# Antibody variants against an XRE-family regulator

An aspartate in a loop of the target pairs with an arginine from each chain of the starting antibody Fv. The target is an XRE-family transcriptional regulator from Pseudomonadota.

Target sequence: MAQSGLGLLLRKLREARDLSSRELGQLADIDHTYIYRLETGEKQSPSGDLLTRLLRVLKADQREIEMAQWLTANEANPDWVEYTLGTDMTAEMFEMGASMRHRGGARPDLETIETRVRKAFED

Starting Fv: VH: QVQLVQSGAEVKKPGASVKVSCKGSGYTFTDYAIHWVRQAPGQRLEWIGEITSDKGWAYYNQKFKGRVTLTVDISASTAYMELSSLRSEDTAVYYCARREEYPDSKLGMDVWGQGTLVTVSS VL: DVVMTQSPLSLPVTPGEPASISCRSSQSLVFDADDTGLNWYLQKPGQSPQLLIYGASNRASGVPDRFSGSGSGTDFTLKISRVEAEDVGVYYCMQSLRSRRTFGQGTKVEIK

Folding the sequences together gives this model.
Amino acid sequence: MAQSGLGLLLRKLREARDLSSRELGQLADIDHTYIYRLETGEKQSPSGDLLTRLLRVLKADQREIEMAQWLTANEANPDWVEYTLGTDMTAEMFEMGASMRHRGGARPDLETIETRVRKAFED
Amino acid sequence: QVQLVQSGAEVKKPGASVKVSCKGSGYTFTDYAIHWVRQAPGQRLEWIGEITSDKGWAYYNQKFKGRVTLTVDISASTAYMELSSLRSEDTAVYYCARREEYPDSKLGMDVWGQGTLVTVSS
Amino acid sequence: DVVMTQSPLSLPVTPGEPASISCRSSQSLVFDADDTGLNWYLQKPGQSPQLLIYGASNRASGVPDRFSGSGSGTDFTLKISRVEAEDVGVYYCMQSLRSRRTFGQGTKVEIK
């Protein structure tokens, strides 16, 4: 099933903790079927309380919290989300890259997006 | 027919243990979690815990801290609840119920066993 | 724990008349704008509970259309548009937002 940007972020954080969706649900005290639906992209806009409970159990850092909050209201290519997690880009850089479009509608490759974003944040 | 059939009534003394069985039939057992709920005489329903029927992962109500163990035997399509260190307050009807494990819009416990009366008396 | 509070606790009814049962939770049961973790069960005399309503407003399979659920957030209502003799029993709301499920006190519906 296709993933959303938020769904991929949550799955990556959960897998980094070596947790199943059921274990995350138990620790966050949230029904695990909803966590599964978030990760598959069937649901994309959880309540703020639910998201906060998940991120706390996942021990999300500030960048990850900011990315998650942004992703409840904004679509992003899951590939860009995954790419960003493997770099030292900030949430602000992530948000800029997520909004980029190539002229003619084609999606730039992820390395090109990173290069453009980093250049935009240079002095 | 989809049904859950529980083991028969038990009479126990304080401090003993009881193990209640719950056999599922007429459906794919591993597609559902088994939940356990009890009802003391004249009291509300009280959730005890749940167990996945495919992997045996259990989650418990902390009120029963350390006294409850849930298990499954997939080959027998049977779930078990064991309650130890029994007290007179544990006298109740114990129910098993299934809830769909996979992500779909059904969030309730749709099929319940017939209940097992456990009486704890001196 | 999410505390579930039902009102009334006893509801005598005349067959053919409507009935309404209230359930209030101590916390919002909202997953998102579309999904709410509230279920209703009926326990008829001498029987196991049976599911009536899931997701606040969805009737379970085989449940007559005289039963309806409504509400969101913390305030929920079960309505029976026309009570029949077979509807007597104790009605429970249950929250499934949290993994640790909790039930209301029950509302005993009985014929006057």
């Amino acid at each position: 099933m296709a993933q959303s940007g938020l769904g991929l972020l949550l799955r990556k954080l959960r897998e980094a903790r070596d947790l199943s969706s059921r274990e995350l649900g138990q620790l966050a005290d949230i029904d695990h079927t909803y966590i599964y639906r978030l990760e598959t992209g069937e649901k994309q806009s959880p309540s703020g309380d639910l998201l906060t409970r998940l991120l706390r159990v996942l021990k999300a850092d500030q960048r990850e919290i900011e990315m998650a909050q942004w992703l409840t209201a904004n679509e992003a290519n899951p590939d860009w989300v995954e790419y960003t997690l493997g770099t030292d880009m900030t949430a602000e850089m992530f948000e800029m890259g997520a909004s980029m479009r190539h002229r003619g509608g084609a999606r730039p490759d992820l390395e090109t997006i990173e290069t453009r974003v980093r250049k935009a944040f240079e002095d | 027919q989809v049904q859950l059939v529980q083991s028969g009534a038990e009479v126990k003394k304080p401090g003993a243990s009881v193990k209640v069985s719950c056999k599922g039939s007429g459906y794919t057992f591993t597609d559902y979690a088994i939940h356990w709920v009890r009802q003391a005489p004249g009291q509300r329903l009280e959730w005890i815990g749940e167990i996945t029927s495919d992997k045996g992962w259990a989650y418990y109500n902390q009120k029963f801290k350390g006294r409850v163990t849930l298990t499954v035997d997939i080959s027998a399509s049977t779930a078990y609840m064991e309650l130890s260190s029994l007290r007179s307050e544990d006298t109740a009807v114990y129910y098993c119920a299934r809830r769909e494990e996979y992500p779909d819009s059904k969030l309730g416990m749709d099929v319940w066993g017939q209940g097992t009366l456990v009486t704890v008396s001196s | 724990d999410v505390v579930m509070t039902q009102s009334p606790l006893s509801l005598p009814v005349t067959p053919g008349e409507p009935a309404s049962i209230s359930c209030r939770s101590s916390q919002s049961l909202v997953f998102d704008a579309d999904d709410t973790g509230l279920n209703w069960y009926l326990q008829k005399p001498g029987q196991s509970p049976q599911l009536l309503i899931y997701g606040a407003s969805n009737r379970a399979s085989g449940v007559p259309d005289r039963f309806s659920g409504s509400g969101s957030g913390t305030d929920f209502t079960l309505k029976i548009s026309r009570v029949e003799a077979e509807d007597v029993g104790v009605y429970y709301c249950m929250q499934s937002l949290r993994s640790r499920r909790t039930f209301g006190q029950g509302t005993k519906v009985e014929i006057k």

Every structure and every effect on binding described here comes from calculation rather than experiment. Binder residues are marked HC (heavy chain) or LC (light chain) and numbered sequentially along each chain; unmarked residues belong to the target. Each design is compared with the parent sequence, the best so far.

## The light-chain loops and CDR-H3

Q: LC D35 forms salt bridges with R37 and K43, and LC L97 hydrogen-bonds to D31, backbone to backbone. What does LC D35->N + LC L97->F do?

A: Predicted affinity decreases, and no reliable structure emerges. Losing the negative charge is a plausible cause, although the bulkier phenylalanine may contribute.

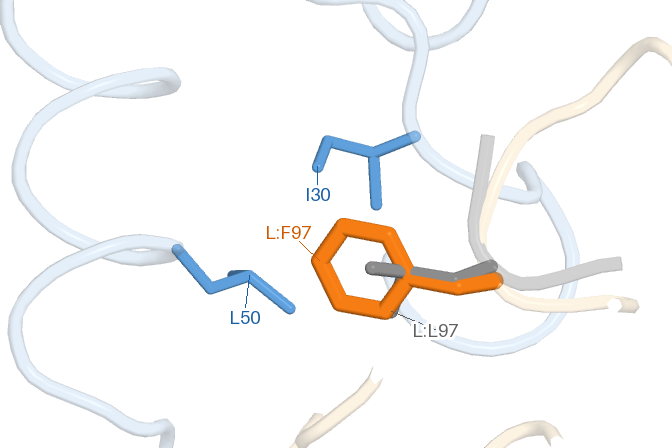
LC L97->F near I30 and L50, with the old side chain gray, the new one orange and target residues blue. Throughout, dashed lines are the polar contacts of just the one model drawn; the text goes by what most predictions agree on, which may be fewer bonds.

Q: HC R99 pairs with D31, while HC P103 rests against Y36. How does HC R99->S + HC P103->L fare?

A: The calculation strongly disfavors it and leaves its contacts uncertain. Serine cannot replace the salt bridge, and removing proline may loosen the loop.

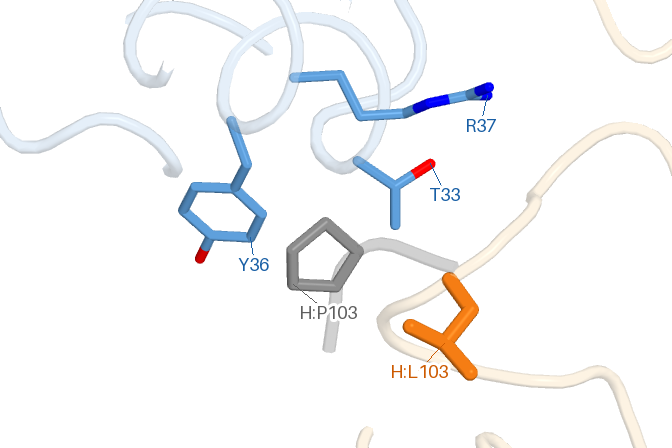
HC P103->L beside T33, Y36 and R37.

Q: LC S99 hydrogen-bonds to D29 and the I30 backbone, and HC P103 contacts Y36. What follows from HC P103->D + LC S99->T?

A: The design underperforms in silico. Without a dependable model of the complex, contacts cannot say which mutation is responsible.

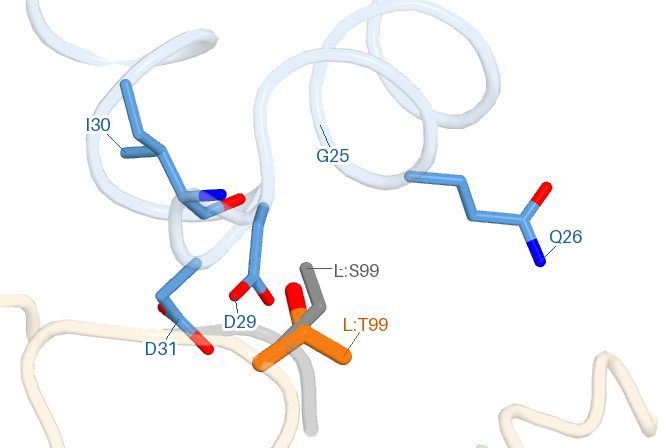
LC S99->T with G25, Q26, D29, I30 and D31.

Q: What happens when HC R99->V alone replaces the heavy-chain partner of D31?

A: This variant is predicted to bind more weakly. Its placement is unresolved, but the single mutation suggests that D31 favors a long, positively charged neighbor.

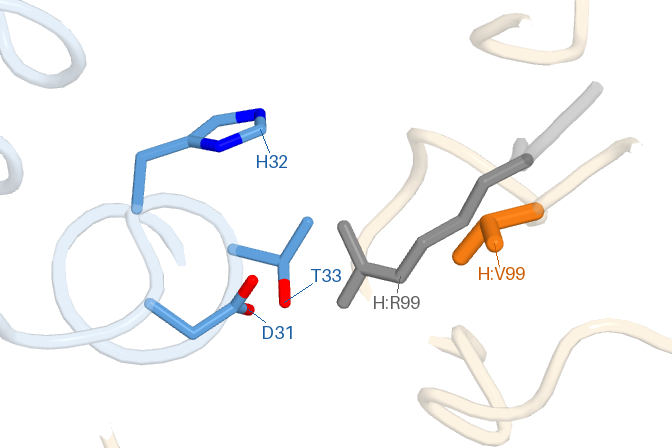
HC R99->V near D31, H32 and T33.

Q: LC F31 nestles against D31, Y34 and L50 and shares a backbone hydrogen bond with S47. What is the effect of LC F31->H?

A: Predicted affinity decreases sharply, with no trustworthy geometry to inspect. A smaller, more polar ring probably suits the hydrophobic surface of Y34 and L50 poorly.

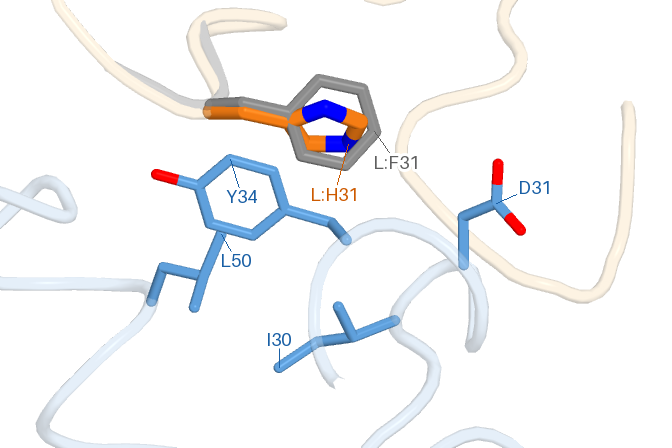
LC F31->H among I30, D31, Y34 and L50.

Q: LC D32 lies against Y34, hydrogen-bonds to it and pairs with K43. How does LC D32->L compare?

A: It is predicted to be very damaging. The new arrangement is uncertain, but leucine's side chain offers neither charge nor hydrogen bonding, which likely explains the loss.

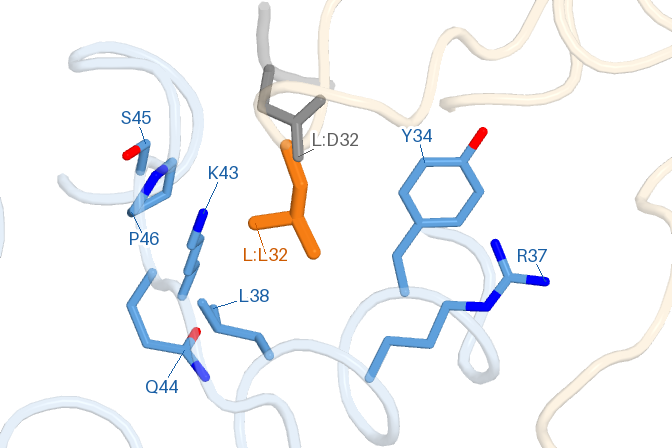
LC D32->L with target residues including Y34, R37 and K43.

Q: LC F31->Y + LC D35->G alters both the ring beside Y34 and L50 and the acid facing R37 and K43. What results?

A: The design underperforms badly in silico and cannot be placed reliably. The added hydroxyl, the missing charge or glycine's flexibility could each be at fault.

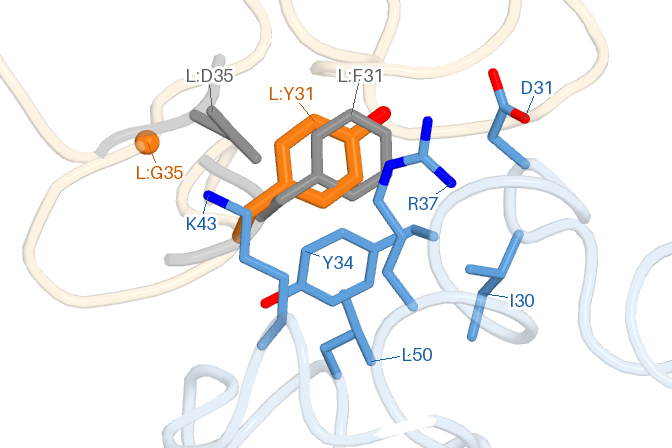
LC F31->Y + LC D35->G near Y34, R37, K43 and L50.

## Around D29, R22 and D31

Q: LC R100 only grazes D29. What does LC R100->K change?

A: Predicted affinity holds about level, and the mutation is not kept. Lysine retains both the charge and the marginal contact, presumably making the two interchangeable.

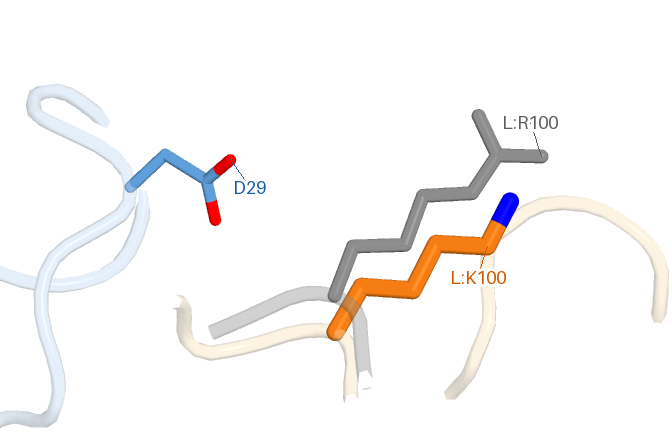
LC R100->K beside D29.

Q: HC E101 forms a salt bridge with R22. How does HC E101->Q perform?

A: It is disfavored by the calculation, which settles on no clear structure. Glutamine is similar in size but neutral, so the charge appears to matter.

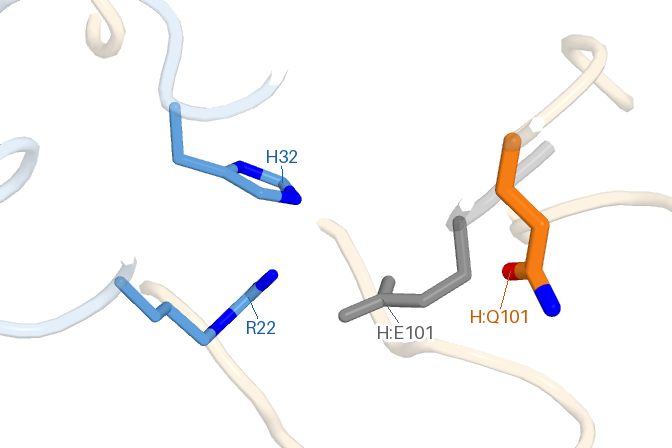
HC E101->Q with R22 and H32.

Q: HC R99 pairs with D31. LC R98 pairs with D49 and lies against D29 and the like-charged R53. What comes of HC R99->T + LC R98->I?

A: The design is predicted to bind far more weakly, and its contacts are unknown. Losing the salt bridges probably outweighs any relief from repulsion by R53.

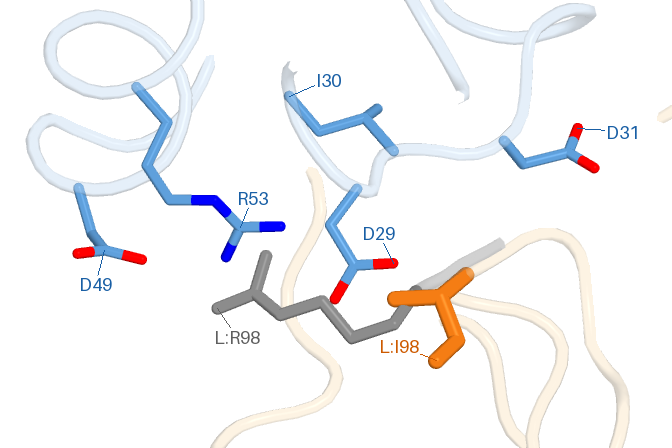
LC R98->I near D29, D49 and R53.

Q: HC Y102 just brushes T33, and LC L97 bonds to D31 through its backbone. What about HC Y102->F + LC L97->N?

A: The pair is predicted to be tolerated without clear gain, so the starting Fv remains the parent sequence. HC F102 makes no lasting contact. LC N97 keeps the backbone bond, which seemingly does not require leucine.

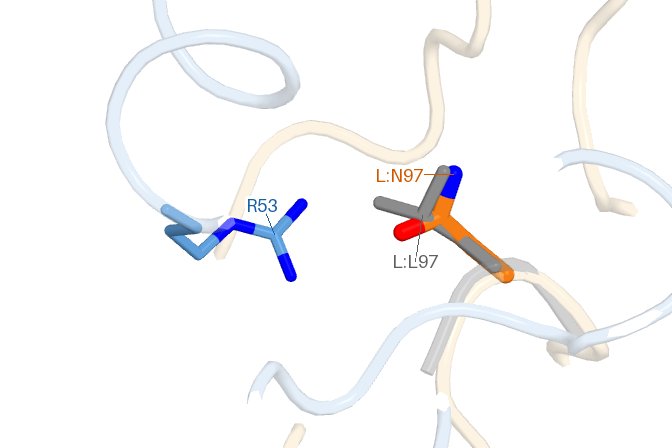
LC L97->N beside R53.

## CDR-H2 and CDR-L3

Q: HC W57 leans on R22, while LC S99 hydrogen-bonds to D29 and I30. How does HC W57->F + LC S99->T fare?

A: Predicted affinity increases, making this the parent sequence. HC F57 contacts both R22 and E23, while LC T99 keeps only the D29 bond in this model. HC D54 gains a salt bridge with R22, and HC Y59 gains hydrogen bonds to H32 and the R22 backbone. The smaller ring may let CDR-H2 settle closer, but neither mutation is tested alone.

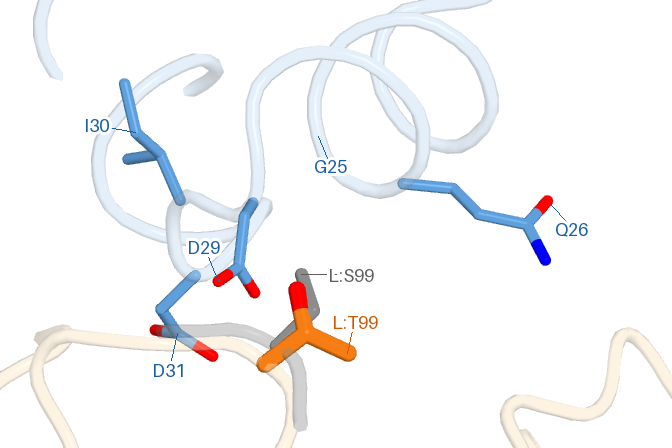
LC S99->T near G25, D29 and I30.

Q: HC T52 sits against R22. What does HC T52->S do?

A: It outperforms the parent sequence in silico and is carried forward. HC S52 hydrogen-bonds to R22, perhaps because losing the methyl lets the hydroxyl reorient. This apparently outweighs losing the HC Y59 packing and HC E101 hydrogen bond at H32.

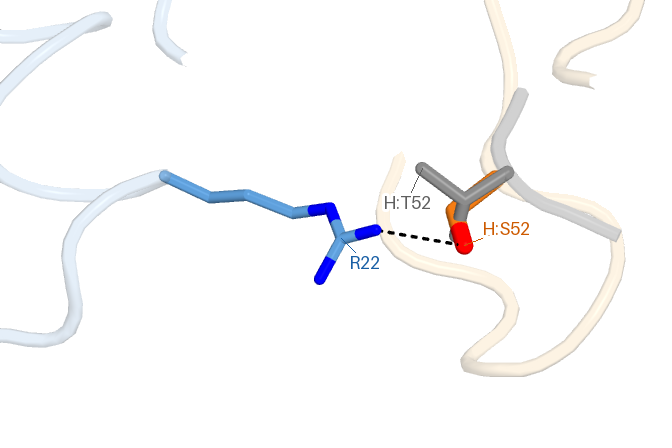
HC T52->S beside R22.

Q: HC A58 has only a glancing contact with Q26. What follows from HC A58->T?

A: The calculation has no clear preference, and the parent sequence stays. HC T58 remains peripheral. The bond from HC S52 to R22 disappears, suggesting that it is not the whole explanation for serine's advantage.

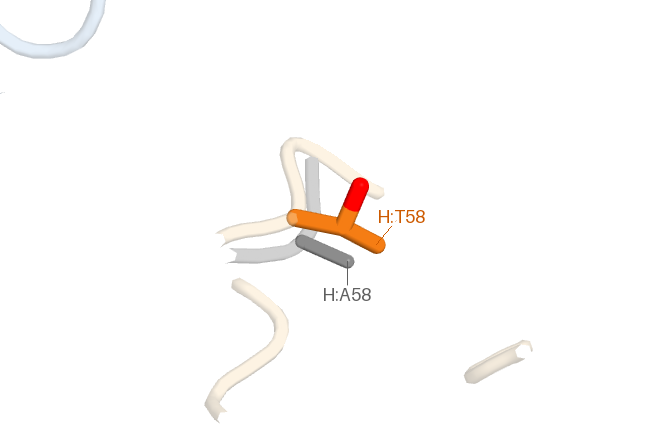
HC A58->T, with no target residue near enough to draw.

## The tip of CDR-H3

Q: In the current parent sequence, HC Y102 rests on Y36 and the HC P103 backbone hydrogen-bonds to R37. How does HC Y102->L + HC P103->T compare?

A: It is predicted to bind more tightly, and both mutations are kept. HC L102 still contacts Y36 and adds a backbone hydrogen bond to T33, while HC T103 preserves the R37 bond. HC Y59 and HC E101 recover their lost H32 contacts. Together, the mutations may help the loop adapt to this helix.

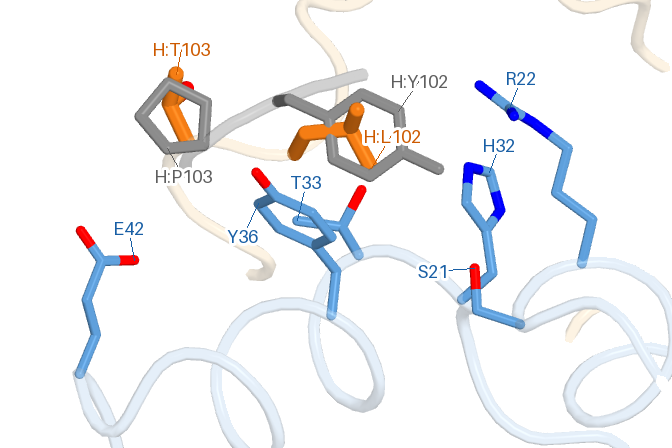
HC Y102->L + HC P103->T near R22, H32, T33 and Y36.

## The whole interface

The best design combines HC T52->S + HC W57->F + HC Y102->L + HC P103->T + LC S99->T and is predicted to bind far more tightly than the start.

Final Fv: VH: QVQLVQSGAEVKKPGASVKVSCKGSGYTFTDYAIHWVRQAPGQRLEWIGEISSDKGFAYYNQKFKGRVTLTVDISASTAYMELSSLRSEDTAVYYCARREELTDSKLGMDVWGQGTLVTVSS VL: DVVMTQSPLSLPVTPGEPASISCRSSQSLVFDADDTGLNWYLQKPGQSPQLLIYGASNRASGVPDRFSGSGSGTDFTLKISRVEAEDVGVYYCMQSLRTRRTFGQGTKVEIK

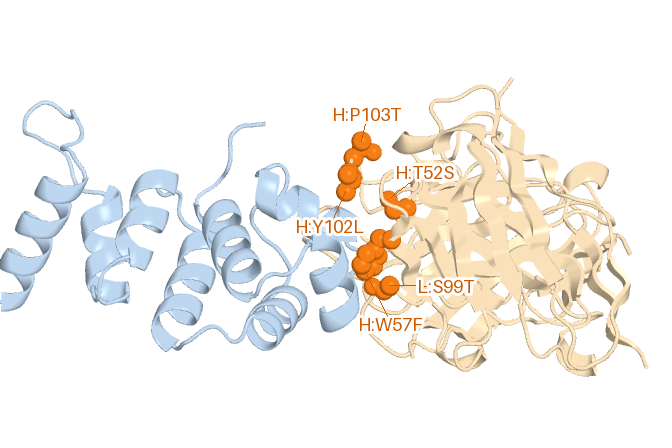
The final complex, with the target pale blue, the binder pale orange and side chains that differ from the start as orange spheres.

The predictions favor complementary charges: acids at HC 54 and HC 101 for R22, acids at LC 32, LC 35 and HC 104 for the R37 and K43 patch, arginines at HC 99 and LC 101 for D31, and arginine at LC 98 for D49. Single mutations support HC R99, HC E101 and LC D32; the rest are inferred from contacts or paired mutations.

They also favor phenylalanine at LC 31 against Y34 and L50, and a small serine at HC 52 beside R22. HC F57 with LC T99, and HC L102 with HC T103, are favored as pairs. Peripheral HC 58 and LC 100 tolerate modest changes. The calculations argue against neutralizing the salt bridges or putting a more polar ring at LC 31.